# Shaping a minibinder against a heme-binding protein

The starting design is a helical minibinder of 77 residues that lays its fourth helix across a largely nonpolar patch of its target, a heme-binding protein from Pseudomonadota.

Target sequence: MSKMKQKLFAGFFAAGSMVVAFSAGAQVSTSGYVLPMNLALQGALEAVQTCAAKGYDVTATVVDVAGTPQVVLRGDHATIHTKDTAYRKAYTIVTMGPIFHLDVTSQFLDTLAKYPPLAAQGLAATPNVLALPGGAAIKVHDEIVAGIGVGGSPGGDKDEACAKAGVAKIQAGLPH

Starting binder: SISPEHKEEAKEILKKAYKYYAKNPEAVKLLDEAIKEAKKGNFKKAFEIAGKLPPLDKKYARENQAQLNFAIVIIAV

Backbone model:
Amino acid sequence: MSKMKQKLFAGFFAAGSMVVAFSAGAQVSTSGYVLPMNLALQGALEAVQTCAAKGYDVTATVVDVAGTPQVVLRGDHATIHTKDTAYRKAYTIVTMGPIFHLDVTSQFLDTLAKYPPLAAQGLAATPNVLALPGGAAIKVHDEIVAGIGVGGSPGGDKDEACAKAGVAKIQAGLPH
Amino acid sequence: SISPEHKEEAKEILKKAYKYYAKNPEAVKLLDEAIKEAKKGNFKKAFEIAGKLPPLDKKYARENQAQLNFAIVIIAV
Repeated sequence: MSKMKQKLFAGFFAAGSMVVAFSAGAQVSTSGYVLPMNLALQGALEAVQTCAAKGYDVTATVVDVAGTPQVVLRGDHATIHTKDTAYRKAYTIVTMGPIFHLDVTSQFLDTLAKYPPLAAQGLAATPNVLALPGGAAIKVHDEIVAGIGVGGSPGGDKDEACAKAGVAKIQAGLPH
Repeated sequence: SISPEHKEEAKEILKKAYKYYAKNPEAVKLLDEAIKEAKKGNFKKAFEIAGKLPPLDKKYARENQAQLNFAIVIIAV
């Protein structure tokens, strides 16, 4: 602890290094792009409708890069637990996604499976994180600018397919 | 095992945090205590302690907290 504090203090400099460190996956959004509510709504609606067409009653939640809900769509008959699970999957993708370069939360599970058990336990216990499939990143130029989470299908893989459909729906409306 | 890239990211996050808190002895103490609890495996307590820290960036407080918690976990193991 004390040696690490002293070493860390002595070795850190300047603004240019900050950009590199954050770009390497431990960073909040740097583009300044804010996903318009209309696109967030279209993505969430597509996710709900894609799941509904398969007989799954889901909630879809879109959060911004701060993890703040922008759109919450509870599909018809989606149960109360889907409010929490959809949110936490979206939160997971915007917080862990930049660190681990995630497209979807199933990739986060792949990472945790390779980690020592104590590290995987600690990461999965992070407040508001949910290590389950069903979250998908909304990206502009490979930067995560928002996240969509889906909960309520009979398996997180099915939730995730719906989240990805939501992202695909709005892709053409994002900056290129 | 934890990749060298993720270990290095965790170290850089902690370096930035300690630099930011350098003139705030209570914040430094809290961060030290959070890491100590995480090394014991007490992650709930570690995150509770770390949650008392002033945010590194008020605009992105939730992401900064998640990044700091990530670093605390990685350094602890």

From that helix, binder F70 meets target I99, F100 and L123. The binder's N-terminal region rests against target F100 and K114 to P116, its third helix covers the stretch from L118 to P127, and the approach to its fourth helix reaches target V28, V65 and A66. All structures and outcomes here are computed rather than measured, and may be mistaken.

Each variant is compared with the baseline, the best design so far. Changes always name binder residues.

## 1. F43→M

Problem: Assume F43→M is introduced. Is binding predicted to drop?

Solution: No, it is predicted to stay about level, so the baseline stands. In helix 3, F43 touches target L118 and G122; methionine keeps only G122. The binder shifts, bringing its F47 against G122 and its E63 away from target V28. Gains and losses may cancel.

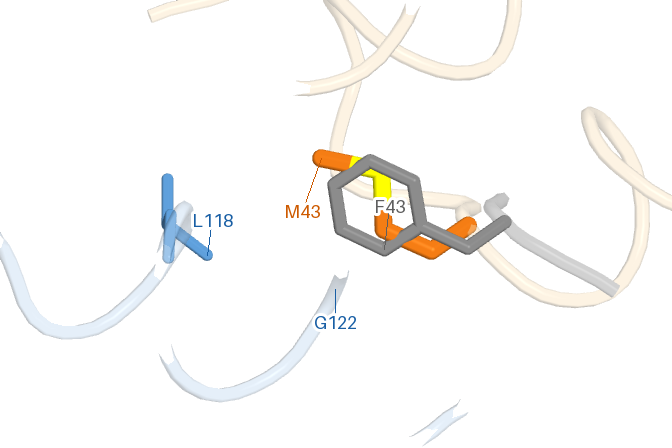
F43→M beside target L118 and G122, with the old side chain gray, the new one orange and target residues blue. Only one of the repeated predictions is pictured each time, with dashes for its possible hydrogen bonds; the text goes by what most predictions agree on, which may be fewer bonds.

## 2. I2→R

Problem: In what direction, if any, would I2→R move binding?

Solution: Downward, by prediction. In the N-terminal loop, I2 lies against target Y115 and P116. With arginine, no reliable placement of the binder emerges. Those two rings probably favor a compact nonpolar partner over a long, charged one. I2 stays.

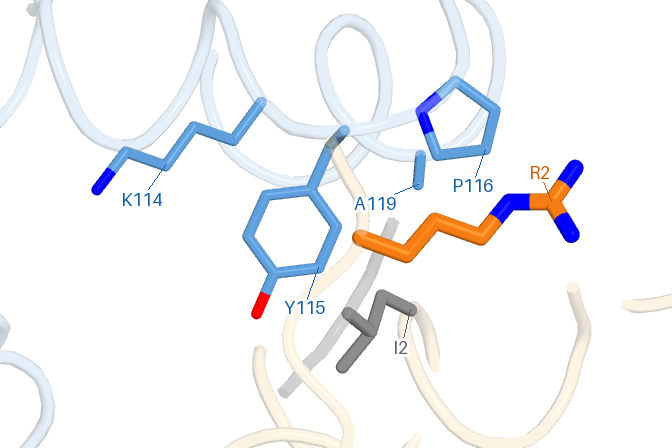
I2→R near target K114, Y115 and P116.

## 3. K39→Y

Problem: What is the verdict on K39→Y?

Solution: Predicted detrimental, so it is dropped. K39, in helix 2, has no consistent contact with the target, yet tyrosine leaves the binder's position uncertain. The contacts do not explain why.

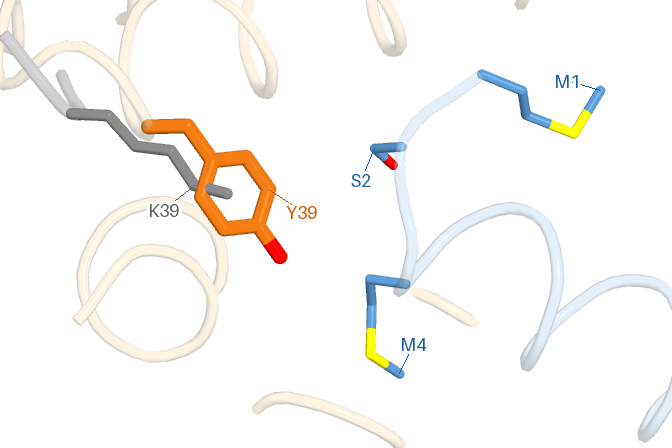
K39→Y with target M1, S2 and M4.

## 4. A22→S

Problem: Is A22→S deleterious to binding?

Solution: No, it is predicted to be neutral. Neither residue at this helix 1 position steadily touches the target, so the added hydroxyl presumably has little to act on. The baseline keeps alanine.

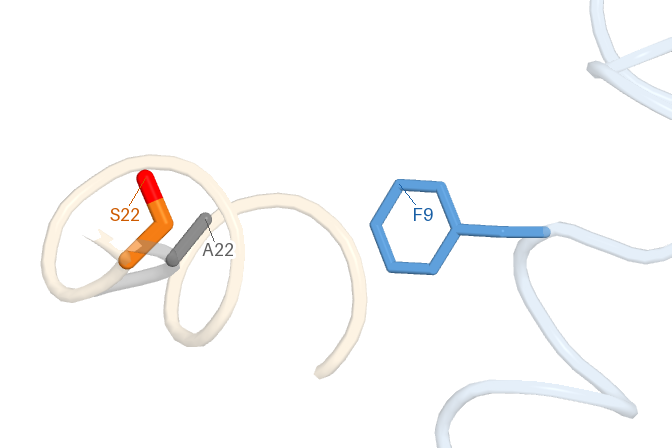
A22→S with target F9.

## 5. Y18→R and E63→S

Problem: Does the variant with Y18→R and E63→S hold the target more tightly?

Solution: Seemingly yes: predicted binding improves greatly, and both changes enter the baseline. In helix 4, E63 leans on target V28. The smaller serine nestles against target A66 and hydrogen-bonds to the backbone of V65 and A66. The binder shifts, and its R62 gains hydrogen bonds to target Y87 and Y91.

A short polar side chain may let the helix approach this target loop more closely. Position 18, in helix 1, makes no steady contact before or after, but the changes arrive together and neither can take sole credit.

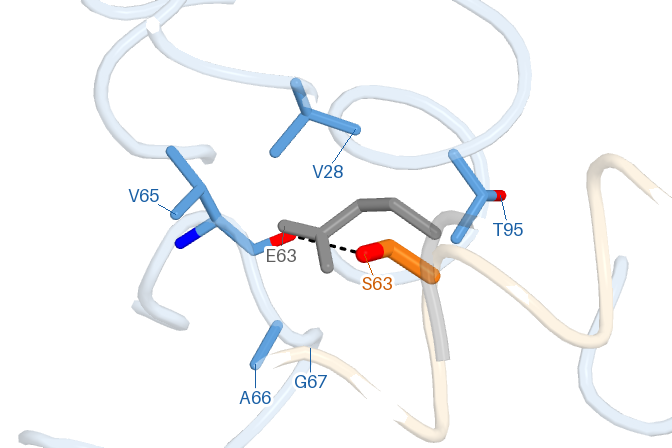
E63→S among target V28, V65, A66 and G67.

## 6. H6→Y and K16→S

Problem: Assume H6→Y and K16→S are introduced. Is binding predicted to drop?

Solution: Yes, sharply, and neither is kept. Both sit in helix 1. Tyrosine preserves histidine's contact with target F100 but loses its hydrogen bond to Y115, while serine gives up lysine's faint touch on target S23. The binder shifts, and its S63 no longer nestles against target A66. The lost bond is a plausible cause, though this pair cannot establish that.

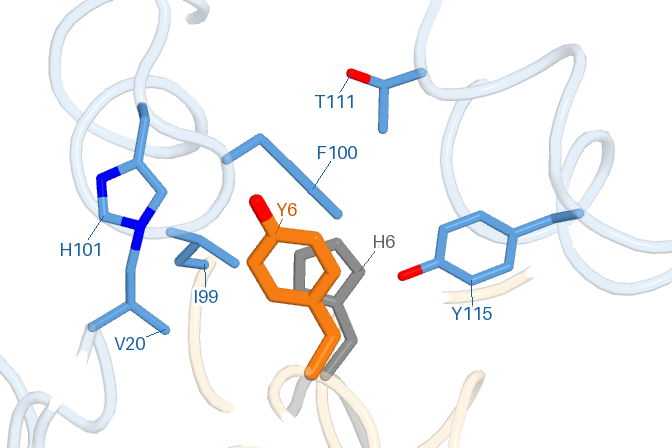
H6→Y near target I99, F100 and Y115.

## 7. E9→I

Problem: Which way, if any, would E9→I move binding?

Solution: Upward in the prediction, making this the baseline. Both side chains reach from helix 1 to target I99, but isoleucine offers it a nonpolar partner in place of a charged one, probably a better match. The binder also resettles so that its I74 meets target Y115.

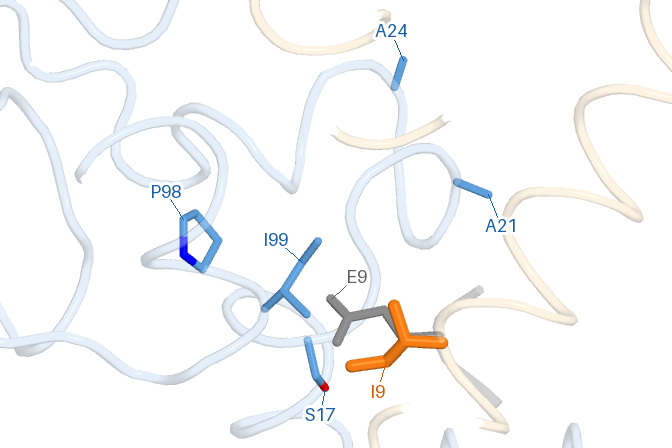
E9→I beside target P98 and I99.

## 8. F47→Y and F70→V

Problem: What is the verdict on F47→Y with F70→V?

Solution: Predicted to be strongly detrimental; the baseline stands. In helix 3, F47 covers target G122, A125, T126 and P127. Tyrosine hydrogen-bonds to the G122 backbone but leaves A125. In helix 4, valine retains F70's target neighbors M96, I99, F100 and L123, though it may fill the space less well. Binder R62, N69 and V73 lose contacts, while I74 gains target F100. Either change could be responsible.

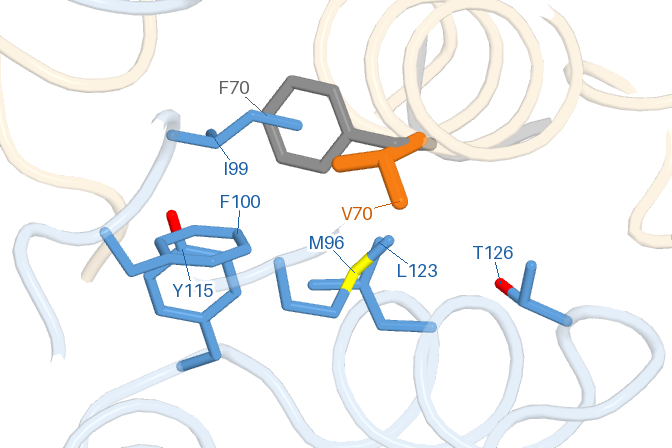
F70→V among target M96, I99, F100 and L123.

## 9. F47→Y

Problem: Is F47→Y alone deleterious to binding?

Solution: Yes, severely so in the prediction, and F47 stays. The binder moves, and the ring leaves the target's G122 to P127 stretch for L132 and P133, hydrogen-bonding to G156 and D157. Binder N69 loses target T126. The original site seems to accommodate a hydroxyl poorly, and new hydrogen bonds need not mean a better design.

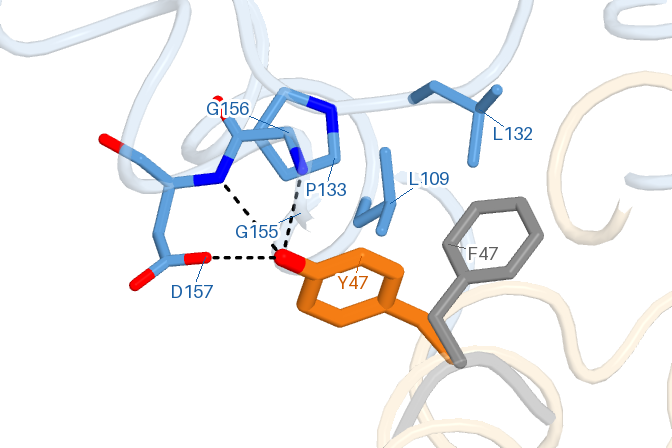
F47→Y, with the old binder overlaid on the new pose, near target L132, P133, G156 and D157.

## 10. H6→L

Problem: Does the H6→L variant grip the target more tightly?

Solution: Seemingly not; its predicted grip loosens greatly, so it is set aside. Leucine touches target F100 and Y115 but cannot make histidine's hydrogen bonds to Y115 and the I99 backbone. Nearby, binder S1, I2 and E5 lose contacts with target K114, P116 and H101, respectively. Histidine's polar ring may position the whole N-terminal segment.

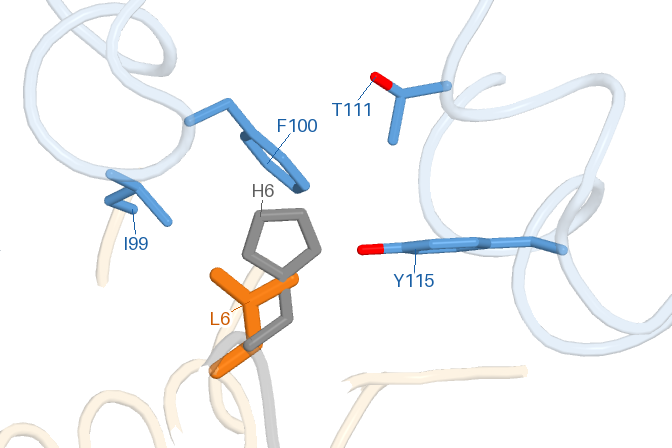
H6→L beside target I99, F100 and Y115.

## 11. E8→R and Y60→N

Problem: Suppose E8→R and Y60→N are introduced. Is binding predicted to drop?

Solution: No, it is predicted to stay roughly level, and the baseline is unchanged. Position 8, in helix 1, has no lasting contact either way. Loop residue Y60 rests on target V28, V65 and A66, whereas asparagine only grazes the last two. The contacts do not show why this loss is tolerated.

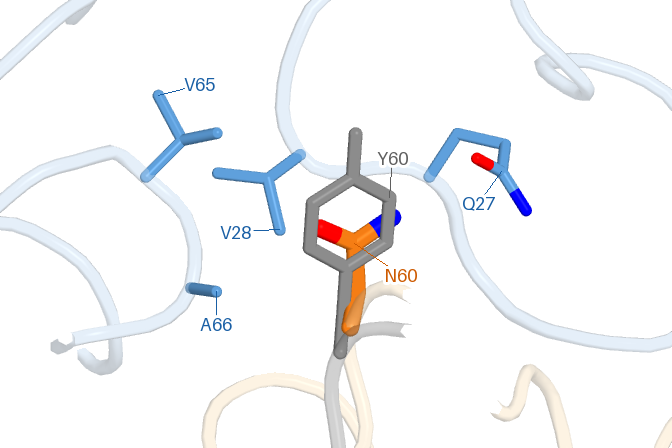
Y60→N near target V28, V65 and A66.

## 12. H6→Y

Problem: In what direction, if any, would H6→Y alone move binding?

Solution: Steeply downward, by prediction, so H6 remains. Tyrosine lies against target I99 and F100 without reproducing histidine's hydrogen bonds, and binder E5, I9 and Y60 lose contacts. Taken with the leucine result, this suggests that the site needs precisely placed hydrogen bonds as well as bulk.

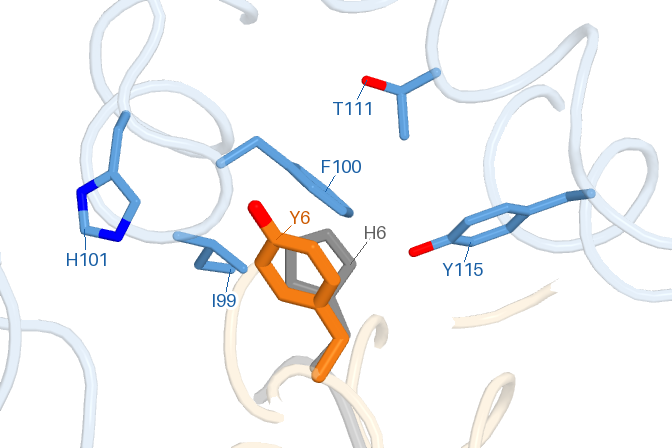
H6→Y among target I99, F100, H101 and Y115.

## 13. N64→Q

Problem: What is the verdict on N64→Q?

Solution: Predicted beneficial, and it joins the baseline. In helix 4, N64 has no steady target partner, but glutamine reaches target V28. Its extra methylene apparently bridges the gap while preserving the amide chemistry.

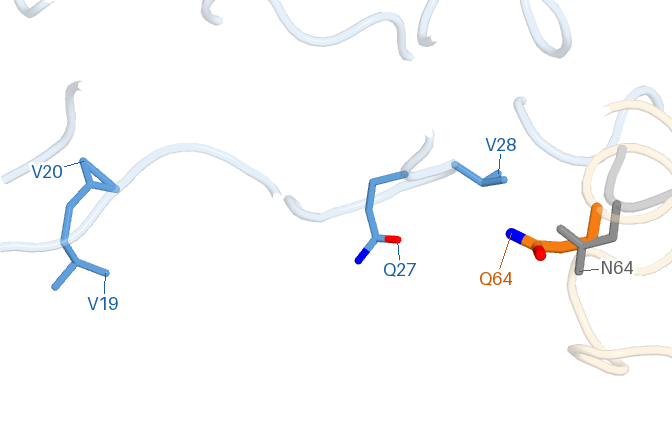
N64→Q beside target Q27 and V28.

## 14. S1→F and Y60→W

Problem: Are S1→F and Y60→W together deleterious to binding?

Solution: Yes, they are predicted to be, and both are dropped. At the N-terminus, phenylalanine only brushes target K114 to P116, and the backbone hydrogen bond to K114 disappears. Y60 spans target V28, S29, V65 and A66; tryptophan keeps only V65, and binder Q64 loses V28. The larger side chains may fit poorly, but their effects cannot be separated.

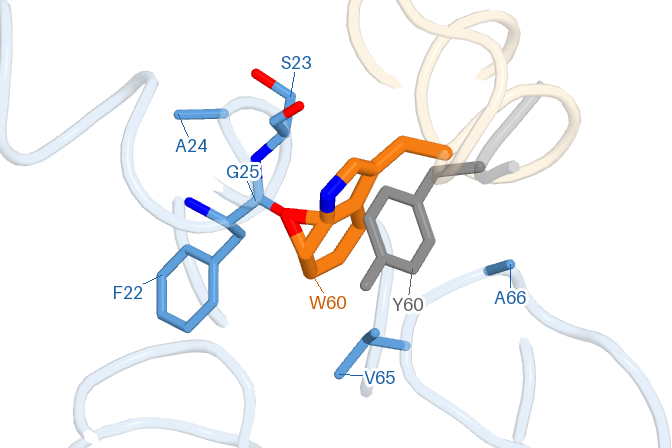
Y60→W, with the old binder overlaid on the new pose, near target V65 and A66.

## 15. F70→Y

Problem: Does the F70→Y variant hold on more tightly?

Solution: Seemingly not; its modelled grip is far weaker, so F70 stays. Tyrosine keeps target I99 and F100 but loses M96 and L123. The binder shifts, breaking the hydrogen bonds from its E5 and H6 to target H101 and Y115. Burying a hydroxyl among nonpolar side chains is a likely cost.

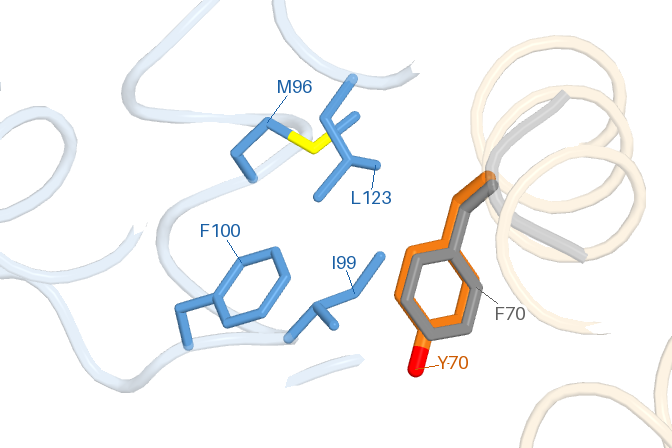
F70→Y, with the old binder overlaid on the new pose, among target M96, I99, F100 and L123.

## 16. Y60→N

Problem: Assume Y60→N is introduced alone. Is binding predicted to drop?

Solution: Yes, so Y60 is retained. Asparagine touches target V28 and A66 but not S29 or V65. Binder Q64 loses target V28, and F70 loses target M96. Variant 11 tolerates this change, but it carries R8 and lacks Q64. Tyrosine may matter more once it has Q64 to support, or E8→R may compensate there.

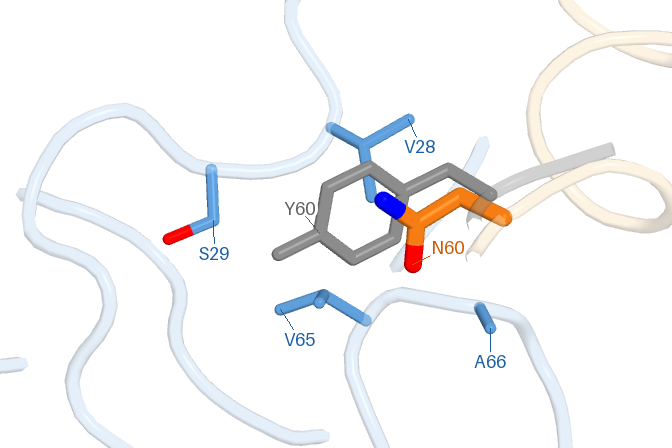
Y60→N beside target V28, S29, V65 and A66.

## 17. F47→V

Problem: Which way, if any, would F47→V move binding?

Solution: Far downward in the prediction; the baseline holds. Phenylalanine sits against target A125, T126 and P127, whereas valine merely skims G122, A125 and T126. Binder F43 trades target G122 for A119, and binder Y60 and Q64 lose target V28. Valine is nonpolar but probably too short to replace the ring.

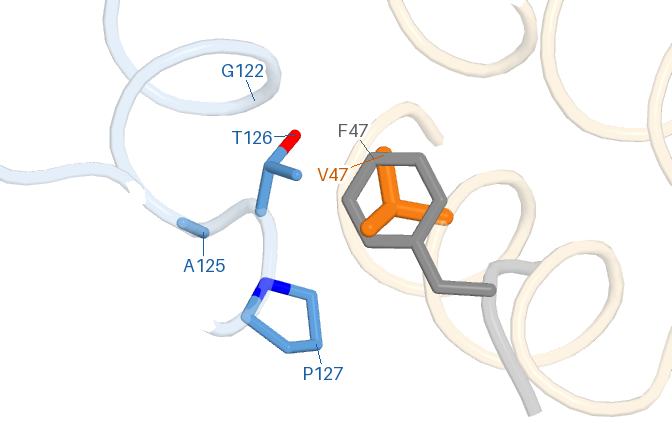
F47→V near target G122, A125, T126 and P127.

## 18. Q67→H

Problem: What is the verdict on Q67→H?

Solution: Predicted neutral, so Q67 stays. From helix 4, both residues touch target I99 and hydrogen-bond to the T95 backbone. Histidine gives up target A26, and binder I74 loses target Y115, but binder H6 gains a bond to the I99 backbone. The exchanges may balance.

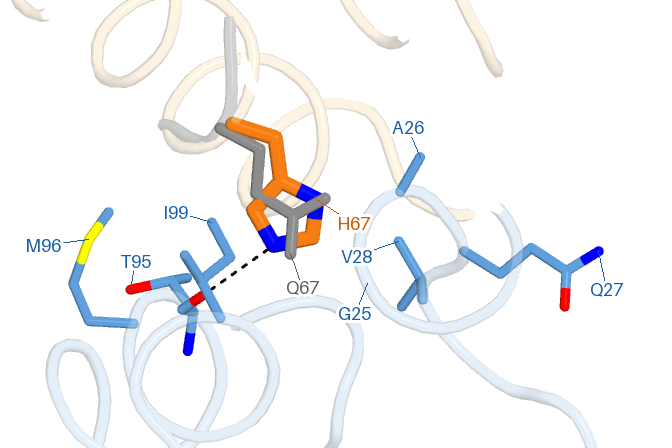
Q67→H among target A26, T95 and I99.

## What this target wants

The best design overall is variant 13, which carries E9→I, Y18→R, E63→S and N64→Q. It is predicted to bind far better than the start, with a confidently modelled interface.

Final binder: SISPEHKEIAKEILKKARKYYAKNPEAVKLLDEAIKEAKKGNFKKAFEIAGKLPPLDKKYARSQQAQLNFAIVIIAV

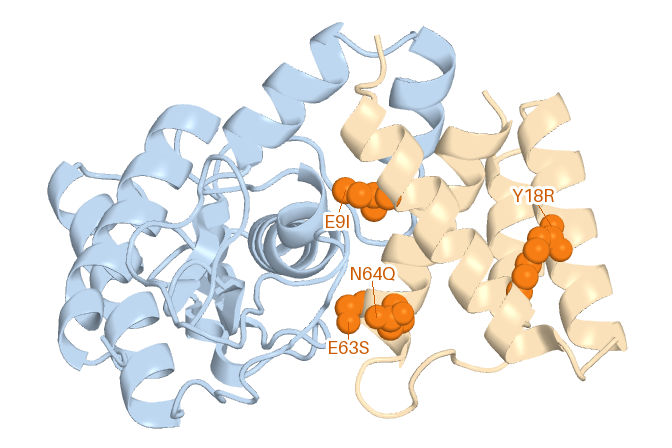
The final complex, with the target pale blue, the binder pale orange and side chains that differ from the start as orange spheres.

The predictions favor a binder anchored by F70, F47 and H6. F70 sits among target M96, I99, F100 and L123, and F47 covers target A125 to P127. Avoid a hydroxyl on either ring, and avoid shrinking F47 to valine. H6 combines contact with target F100 and a hydrogen bond to Y115, a pairing that neither leucine nor tyrosine supplies.

Around these anchors, the predictions favor isoleucine over the charged alternatives at binder positions 2 and 9, facing target Y115 and P116, and I99, respectively. Near target V28, V65 and A66, they favor tyrosine at 60, glutamine's reach at 64 and a small polar serine at 63, the last tested only alongside R18. Binder positions 43 and 67 appear more forgiving, accepting methionine and histidine respectively with little predicted effect.